# Mutations in a minibinder against a PIN domain-containing protein

A phenylalanine on one helix of the target, a PIN domain-containing protein, marks the site studied here. Leucine, valine and isoleucine side chains extend the nonpolar surface around it, with glutamines and arginines nearby.

Target sequence: MSAPRTGSTGVVFDESALLALGSGNSLASQFVSNTEHGPTRHVYVPALCLAAADGMRKGLAEHIGALPAVEIVELDLAAASTVGALLRDGVEWRLGHAVHLSRPTPDWPDGRHVLTVDPGLYADMPLVRTIRLPRQR

Starting minibinder, 77 residues: SLNMTPAEMEELFILFLKYLEDRGVDYVNVFADPDDTGLEDLSSEEVRKRLAKGMMKNPPDYVPQVEFFLPDVLAAQ

This is the structural model for those sequences.
């Protein structure tokens, strides 16, 4: 059985959050964990962030792609256009994909938070809401 | 949360840490200030209280993650 719709939350993992998850950050692991009735949380993984993270750590894409709570989101035309516009404004392409997925949509009128170890990456984009992932020591 | 007093927020942080502890999360490694010492001499309850007080030094760093897990934290009560 799935969780009630009103209890669902969505979060976007950027490259830093993916690397933290792959390194065994136990709090990051809680974001993808299941409840008794399956995942009540939905983790959205921008394909560009995943590619960058897998390039830093072999096998990460396969590991993360196997997690039940995770949806890997491809770079479609709308995303490519947004990332391109952000590139022209000096925003790195992998950050731009996460920004695109965080924005409000009809299905997510309040948008989705970006989980990141460094909220400062998004400081110049005040409409991007972040959840800070503390670095595990 | 939206209309919490500081005391209520600190208590919520304690509940959040207890929730994480019960799930086997190494929350001390995640939330302890690098300058914290003597934590190994404290009970788990005292450690959670100490860490929550530290989180209260800059609540915006922690409120969004606590809110993300809030339904699960409250259900565990």
């Amino acid at each position: 059985m799935s969780a009630p719709r009103t209890g669902s939350t969505g979060v976007v993992f950027d490259e830093s959050a993916l690397l933290a998850l792959g390194s065994g950050n136990s709090l990051a692991s809680q974001f993808v964990s299941n409840t008794e009735h399956g995942p009540t949380r939905h983790v959205y993984v921008p394909a560009l962030c995943l590619a960058a993270a897998d390039g830093m750590r072999k096998g990460l894409a396969e590991h993360i792609g196997a997690l039940p709570a995770v949806e890997i989101v491809e770079l479609d035309l709308a995303a490519a256009s947004t990332v391109g516009a952000l590139l022209r404004d000096g925003v790195e392409w992998r950050l731009g994909h996460a920004v695109h997925l965080s924005r409000p949509t009809p299905d997510w009128p309040d948008g989705r938070h970006v989980l990141t170890v460094d909220p400062g990456l998004y400081a110049d984009m005040p409409l991007v809401r972040t959840i800070r992932l503390p670095r595990q020591r | 949360s939206l209309n919490m007093t500081p005391a209520e927020m600190e208590e919520l942080f304690i509940l959040f840490l207890k929730y994480l502890e019960d799930r086997g999360v190494d929350y001390v490694n995640v939330f302890a200030d690098p300058d914290d010492t003597g934590l190994e001499d404290l009970s788990s309850e005292e450690v959670r209280k100490r860490l929550a007080k530290g989180m209260m030094k800059n609540p915006p760093d922690y409120v969004p993650q606590v809110e993300f897990f809030l339904p699960d934290v409250l259900a565990a009560q």

All structures and effects are computed: a model's assessment of the interface, rather than an experiment, settles each outcome. Each candidate is compared with the template, the best design up to that point.

## Candidate 1: F31Y

Binder Phe31, in helix 2, only grazes target Leu27. With tyrosine in its place, predicted binding is essentially unchanged, and the template stays. The new ring rests on target Pro134. Binder Tyr62 gains a hydrogen bond to target Arg132 while binder Asp26 loses its backbone bond to target Ser26, so the changes may cancel.

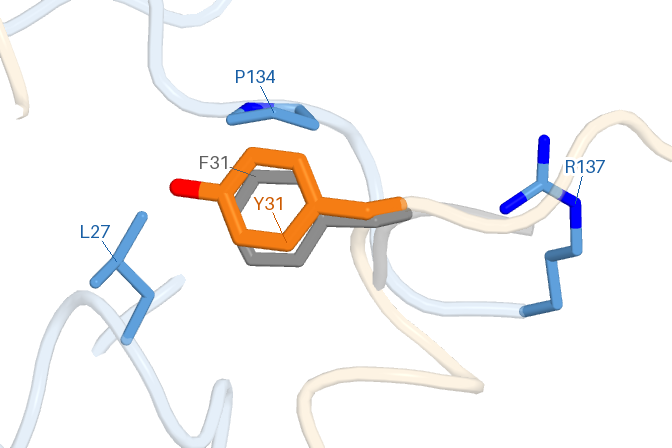
F31Y, with the old side chain in gray, the new one in orange, and target Leu27, Pro134 and Arg137 in blue. Dashes in these pictures mark polar contacts in a single prediction; the description keeps to bonds found in a majority of the models.

## Candidate 2: D72I

Isoleucine replaces binder Asp72, a helix 4 residue that forms a salt bridge with target Arg41. The candidate comes out behind in the prediction and is dropped. The model cannot place it reliably, but isoleucine has no charge to offer arginine, which probably explains the loss.

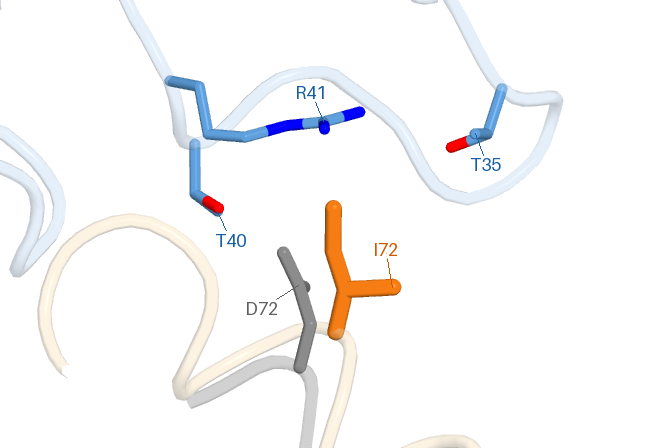
D72I beside target Thr35, Thr40 and Arg41.

## Candidate 3: V25Y, V30Y and F68M

Binder Val25, in a loop, touches target Ser26 and Gln30, and binder Val30 meets target Leu27, Pro134 and Gln136. Binder Phe68, in helix 4, lies against target Thr9, Val11, Phe31 and Arg41. With two tyrosines and a methionine substituted, the predicted effect is strongly negative, and none is kept. No dependable complex emerges. Crowding by the tyrosines or loss of the phenylalanine ring could be responsible, but this candidate cannot separate them.

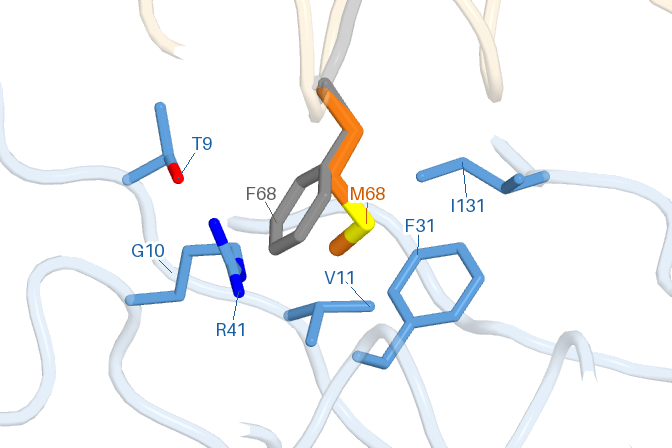
F68M, laid onto the template's pose, among target Thr9, Val11, Phe31, Arg41 and Ile131.

## Candidate 4: D61Y

Binder Asp61, in helix 4, has no lasting contact with the target. Tyrosine here improves predicted binding, and D61Y enters the template. The ring lies against target Arg132, although the benefit could come from removing the aspartate rather than from adding this contact.

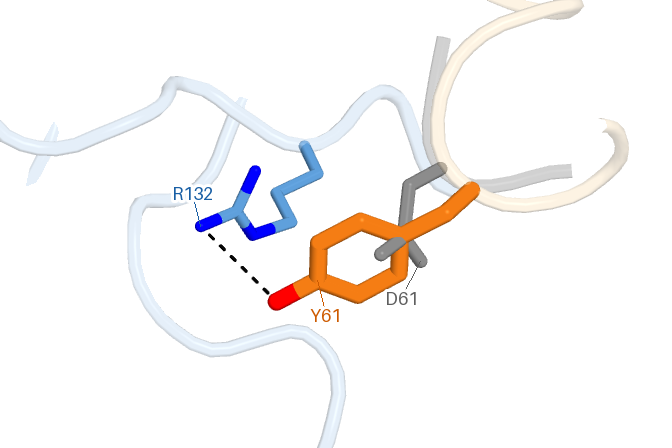
D61Y next to target Arg132.

## Candidate 5: V30T

In the current template, binder Val30 of helix 2 touches target Leu27 and Pro134. Threonine keeps its branched shape but exchanges a methyl for a hydroxyl. By the model, this candidate is less likely to bind, so valine stays. Threonine retains target Pro134 but loses Leu27, while binder Ala75 reaches target His37. The lost nonpolar contact may be costly in this particular template.

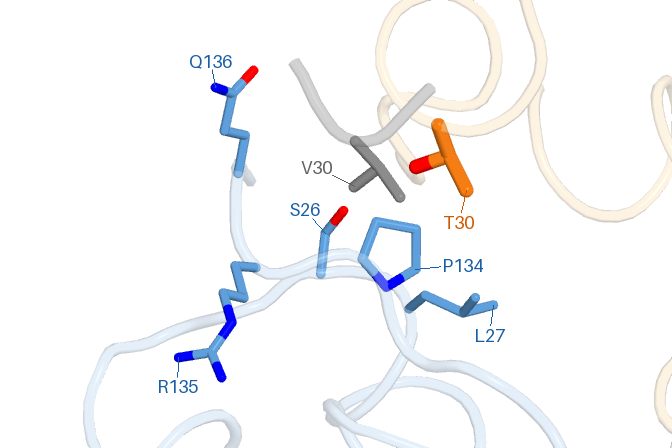
V30T with target Ser26, Leu27, Pro134 and Gln136.

## Candidate 6: P64Q

Binder Pro64, in helix 4, sits against target Ile131. The glutamine variant falls far behind in the prediction and is set aside. Its position on the target is uncertain. Proline's compact, rigid ring plausibly suits the isoleucine, and shapes the local backbone, in a way that a flexible polar chain cannot.

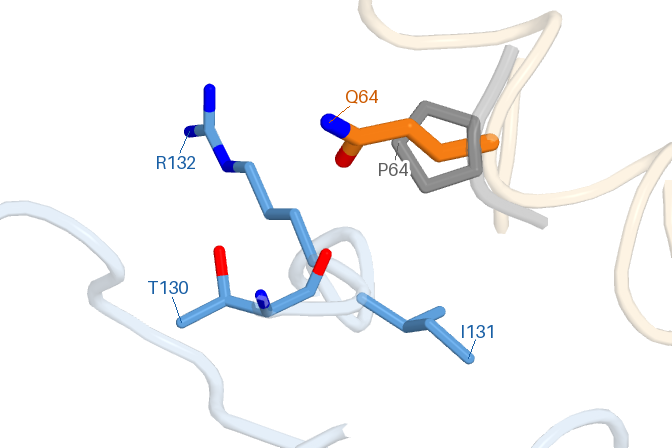
P64Q near target Thr130, Ile131 and Arg132.

## Candidate 7: Q65L

Binder Gln65 touches target Ile131 and hydrogen-bonds to the backbone of target Arg132. Leucine has a positive predicted effect, and Q65L is carried forward. The new side chain contacts target Leu27, Phe31 and Ile131, and binder Tyr19 gains a hydrogen bond to target Arg41. Covering this hydrophobic patch appears to be worth more than the glutamine's hydrogen bond.

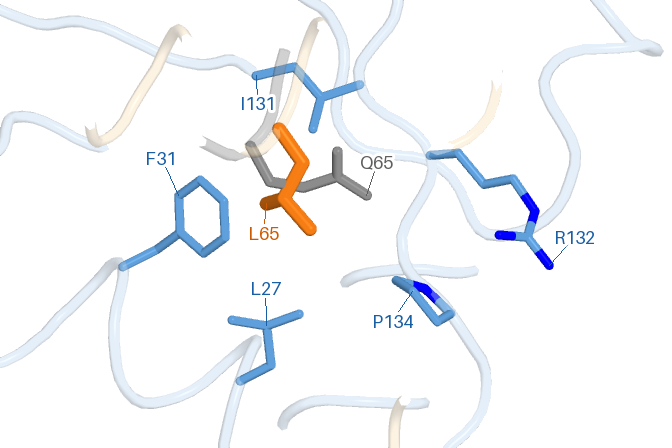
Q65L with target Leu27, Phe31, Ile131 and Arg132.

## Candidate 8: F69T

The ring of binder Phe69, in helix 4, contacts target Gln30, Phe31 and Arg41. Changing it to threonine sharply reduces predicted binding, so the template keeps phenylalanine. The model finds no convincing arrangement for the pair. Threonine is probably too short and polar to cover the same surface.

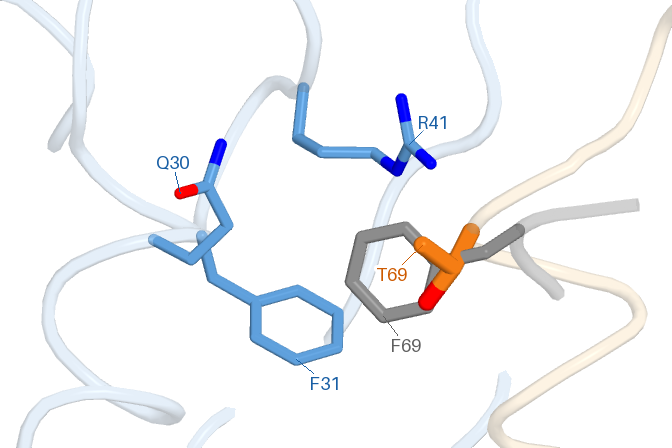
F69T beside target Gln30, Phe31 and Arg41.

## Candidate 9: R23H, F69H and D72V

Histidines replace binder Arg23, which leans on target Gln30 from helix 1, and binder Phe69, which meets target Gln30, Phe31 and Arg41. Valine replaces binder Asp72, the charged partner of that arginine. The model rates the combination much less likely to bind, and it is discarded. Its placement is unresolved. Changes at binder positions 69 and 72 have already proved costly alone, so both may contribute, though these particular substitutions are not isolated.

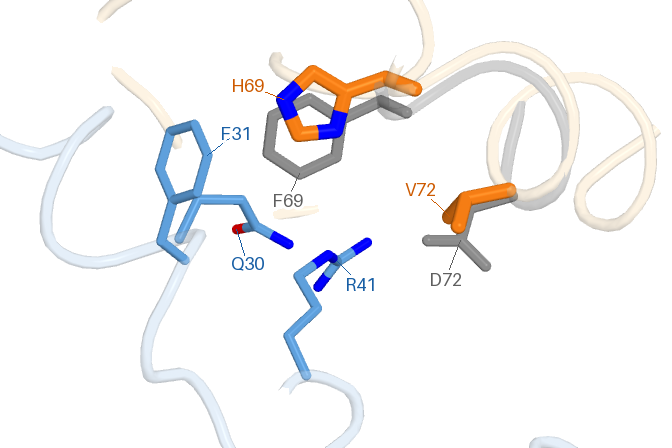
F69H and D72V, laid onto the template's pose, with target Gln30, Phe31 and Arg41.

## Candidate 10: R23K, V25I and F68L

Binder Arg23 touches target Gln30, and binder Val25 touches target Ser26, Leu27 and Gln30. Binder Phe68 nestles among target Thr9, Val11, Phe31, Arg41 and Ile131. With lysine, isoleucine and leucine in these places, the candidate comes out far behind in the prediction and is not retained.

The binder shifts. Its Lys23 still meets target Gln30, but its Ile25 no longer does, and its Leu68 reaches only target Gly10, Phe31 and Arg41. Contacts made by binder Tyr19, Leu20 and Asp26 also disappear. Preserving charge and hydrophobicity seems insufficient when shape changes, although no single mutation can be blamed.

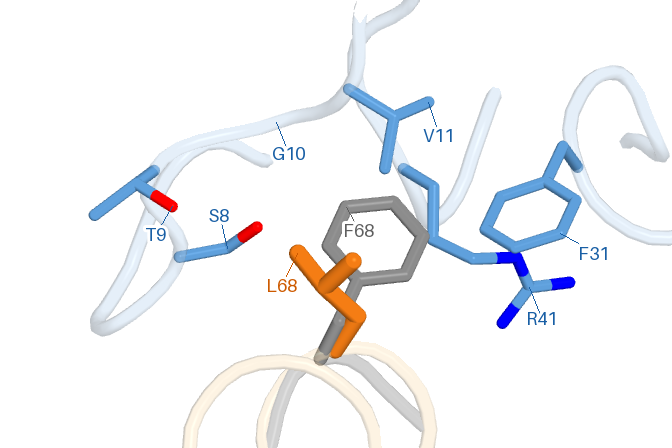
F68L, with the old binder laid onto the new pose, near target Thr9, Gly10, Val11, Phe31 and Arg41.

## Candidate 11: Y61G

Glycine removes the side chain of binder Tyr61, which rests on target Arg132. The predicted effect is about neutral, and tyrosine remains in the template. The backbone of binder Gly61 hydrogen-bonds to that arginine, and binder Tyr62 now both touches and bonds to it. The neighbor may compensate, or the earlier gain from D61Y may mostly reflect losing aspartate.

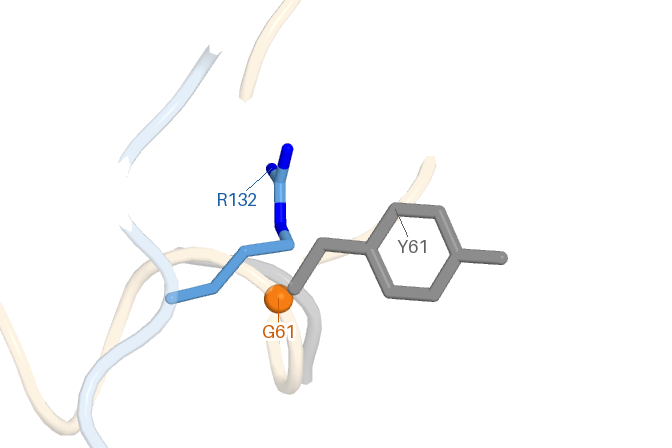
Y61G next to target Arg132.

## Candidate 12: F68M

Methionine alone now replaces binder Phe68, which contacts target Thr9, Val11, Phe31, Arg41 and Ile131. Predicted binding is greatly reduced, and the template stands. Methionine reaches all those partners except Val11, and binder Tyr19 loses its bond to target Arg41. So large a penalty despite similar contacts suggests that the hollow favors a broad, rigid ring.

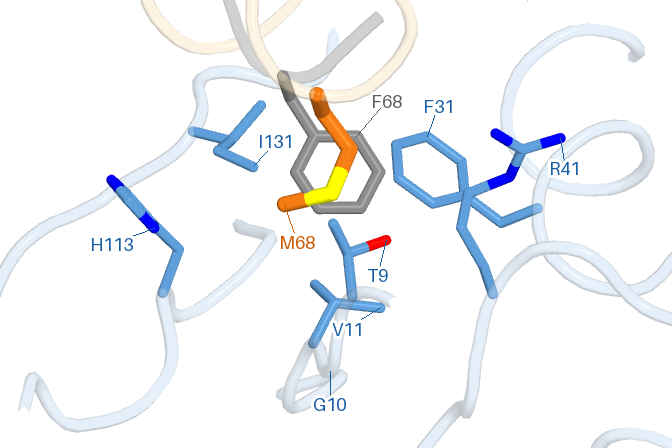
F68M among target Thr9, Val11, Phe31, Arg41 and Ile131.

## Candidate 13: F68K

Binder Phe68, in the same hollow beside target Val11 and Phe31, becomes lysine. This candidate is far less likely to bind, by the model, and is dropped. No trustworthy pose is available, but a positive charge would presumably sit poorly among nonpolar groups and next to target Arg41.

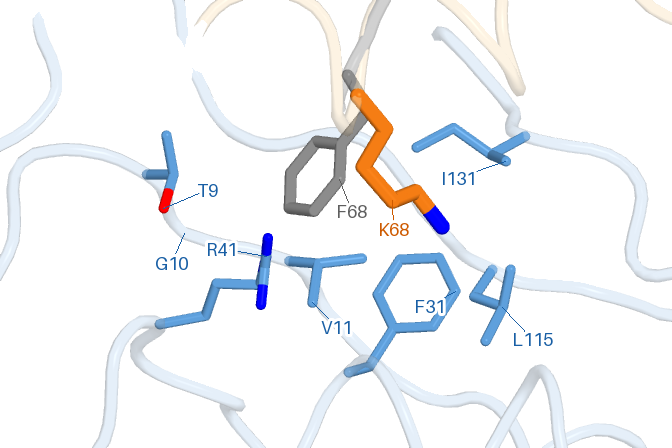
F68K, laid onto the template's pose, with target Val11, Phe31, Arg41, Leu115 and Ile131.

## Candidate 14: V30T

Binder Val30 now touches target Leu27, Pro134 and Gln136, in a template that carries Q65L. The threonine variant comes out ahead in the prediction and becomes the template. Of those partners, it keeps only Pro134, and the bond from binder Tyr19 to target Arg41 is lost, so the contacts do not explain the gain.

The same mutation is unfavorable in candidate 5, whose template differs only at position 65. One possibility is that binder Leu65, by covering target Leu27, makes valine's contact there dispensable.

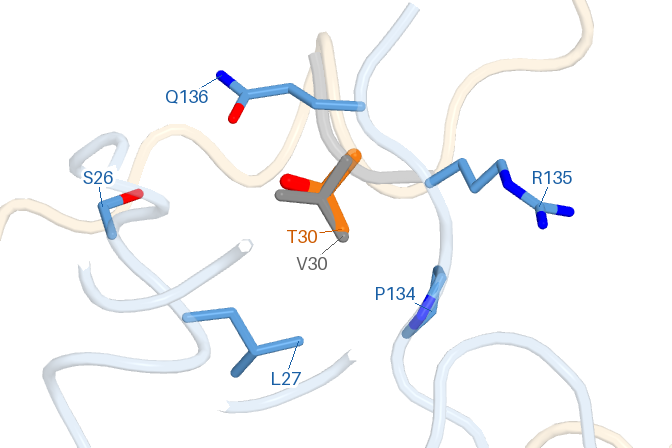
V30T near target Leu27, Pro134, Arg135 and Gln136.

## Candidate 15: T30L, Y61D and F69D

Binder Thr30 rests on target Pro134, binder Tyr61 on target Arg132, and binder Phe69 on target Gln30 and Phe31. Substituting leucine and two aspartates has a large negative predicted effect, and the template is retained.

The binder docks differently. Its Leu30 meets target Thr9, Phe31 and His42, its Asp61 brushes target Asn34, and its Asp69 hydrogen-bonds to target Ser23 and Asn25. Losing the ring at position 69 may undo the original arrangement, but all three mutations could contribute.

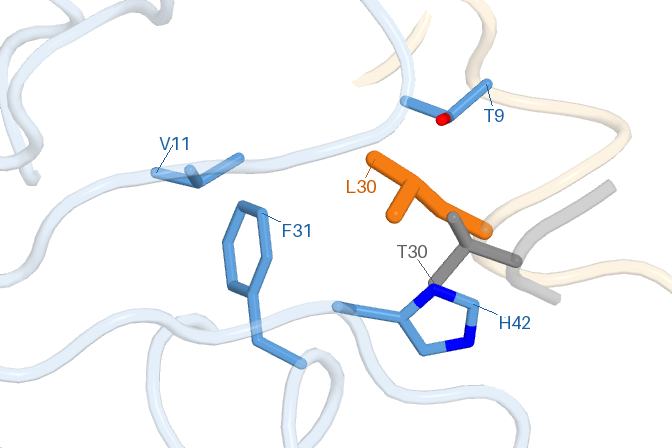
T30L, with the old binder laid onto the new pose, beside target Thr9, Val11, Phe31 and His42.

## Candidate 16: D33G, Y61Q and D72E

Binder Asp33, in a loop, makes a backbone hydrogen bond to target Arg137. Binder Tyr61 lies on target Arg132, and binder Asp72 pairs with target Arg41. With glycine, glutamine and glutamate respectively, predicted binding is improved, and all three join the template.

Binder Glu72 preserves the salt bridge, and binder Gln61 both touches and hydrogen-bonds to target Arg132. Binder Gly33 scarcely reaches target Arg137, but binder Asn29 and Ala32 gain contacts with it, while binder Tyr19 bonds to target Gln30. A better polar fit around the core is a plausible reason, though the credit cannot be divided.

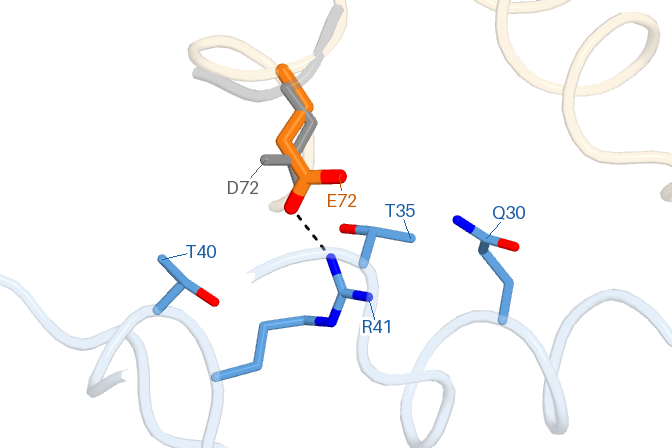
D72E with target Gln30, Thr35, Thr40 and Arg41.

## The resulting design

Candidate 16 is the best design overall and comes out far ahead of the start in the prediction, with a confidently modelled interface. Relative to the start, it carries V30T, D33G, D61Q, Q65L and D72E.

Final sequence: SLNMTPAEMEELFILFLKYLEDRGVDYVNTFAGPDDTGLEDLSSEEVRKRLAKGMMKNPPQYVPLVEFFLPEVLAAQ

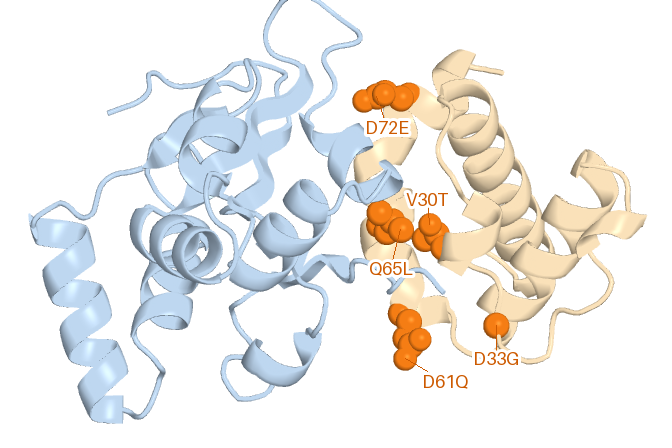
The final complex, with the target in pale blue, the binder in pale orange, and side chains that differ from the start as orange spheres.

## What the target wants from a binder

The predictions favor a hydrophobic face on binder helix 4, set against target Leu27, Phe31 and Ile131. It consists of a compact proline at 64, leucine at 65, and phenylalanines at 68 and 69. Beside it, they favor an acidic residue at binder position 72 to pair with target Arg41.

The rim appears more adaptable. Binder position 61 accepts tyrosine, glycine or, alongside other mutations, glutamine, while aspartate fares less well. Threonine at binder position 30 is favored only once Leu65 is present. Binder Arg23 and Val25 flank target Gln30, but neither is tested alone.

By the model, the changes to avoid are polar or charged residues at binder positions 64, 68 and 69, a nonpolar residue at 72, and loss of the ring at 68, even to hydrophobic methionine.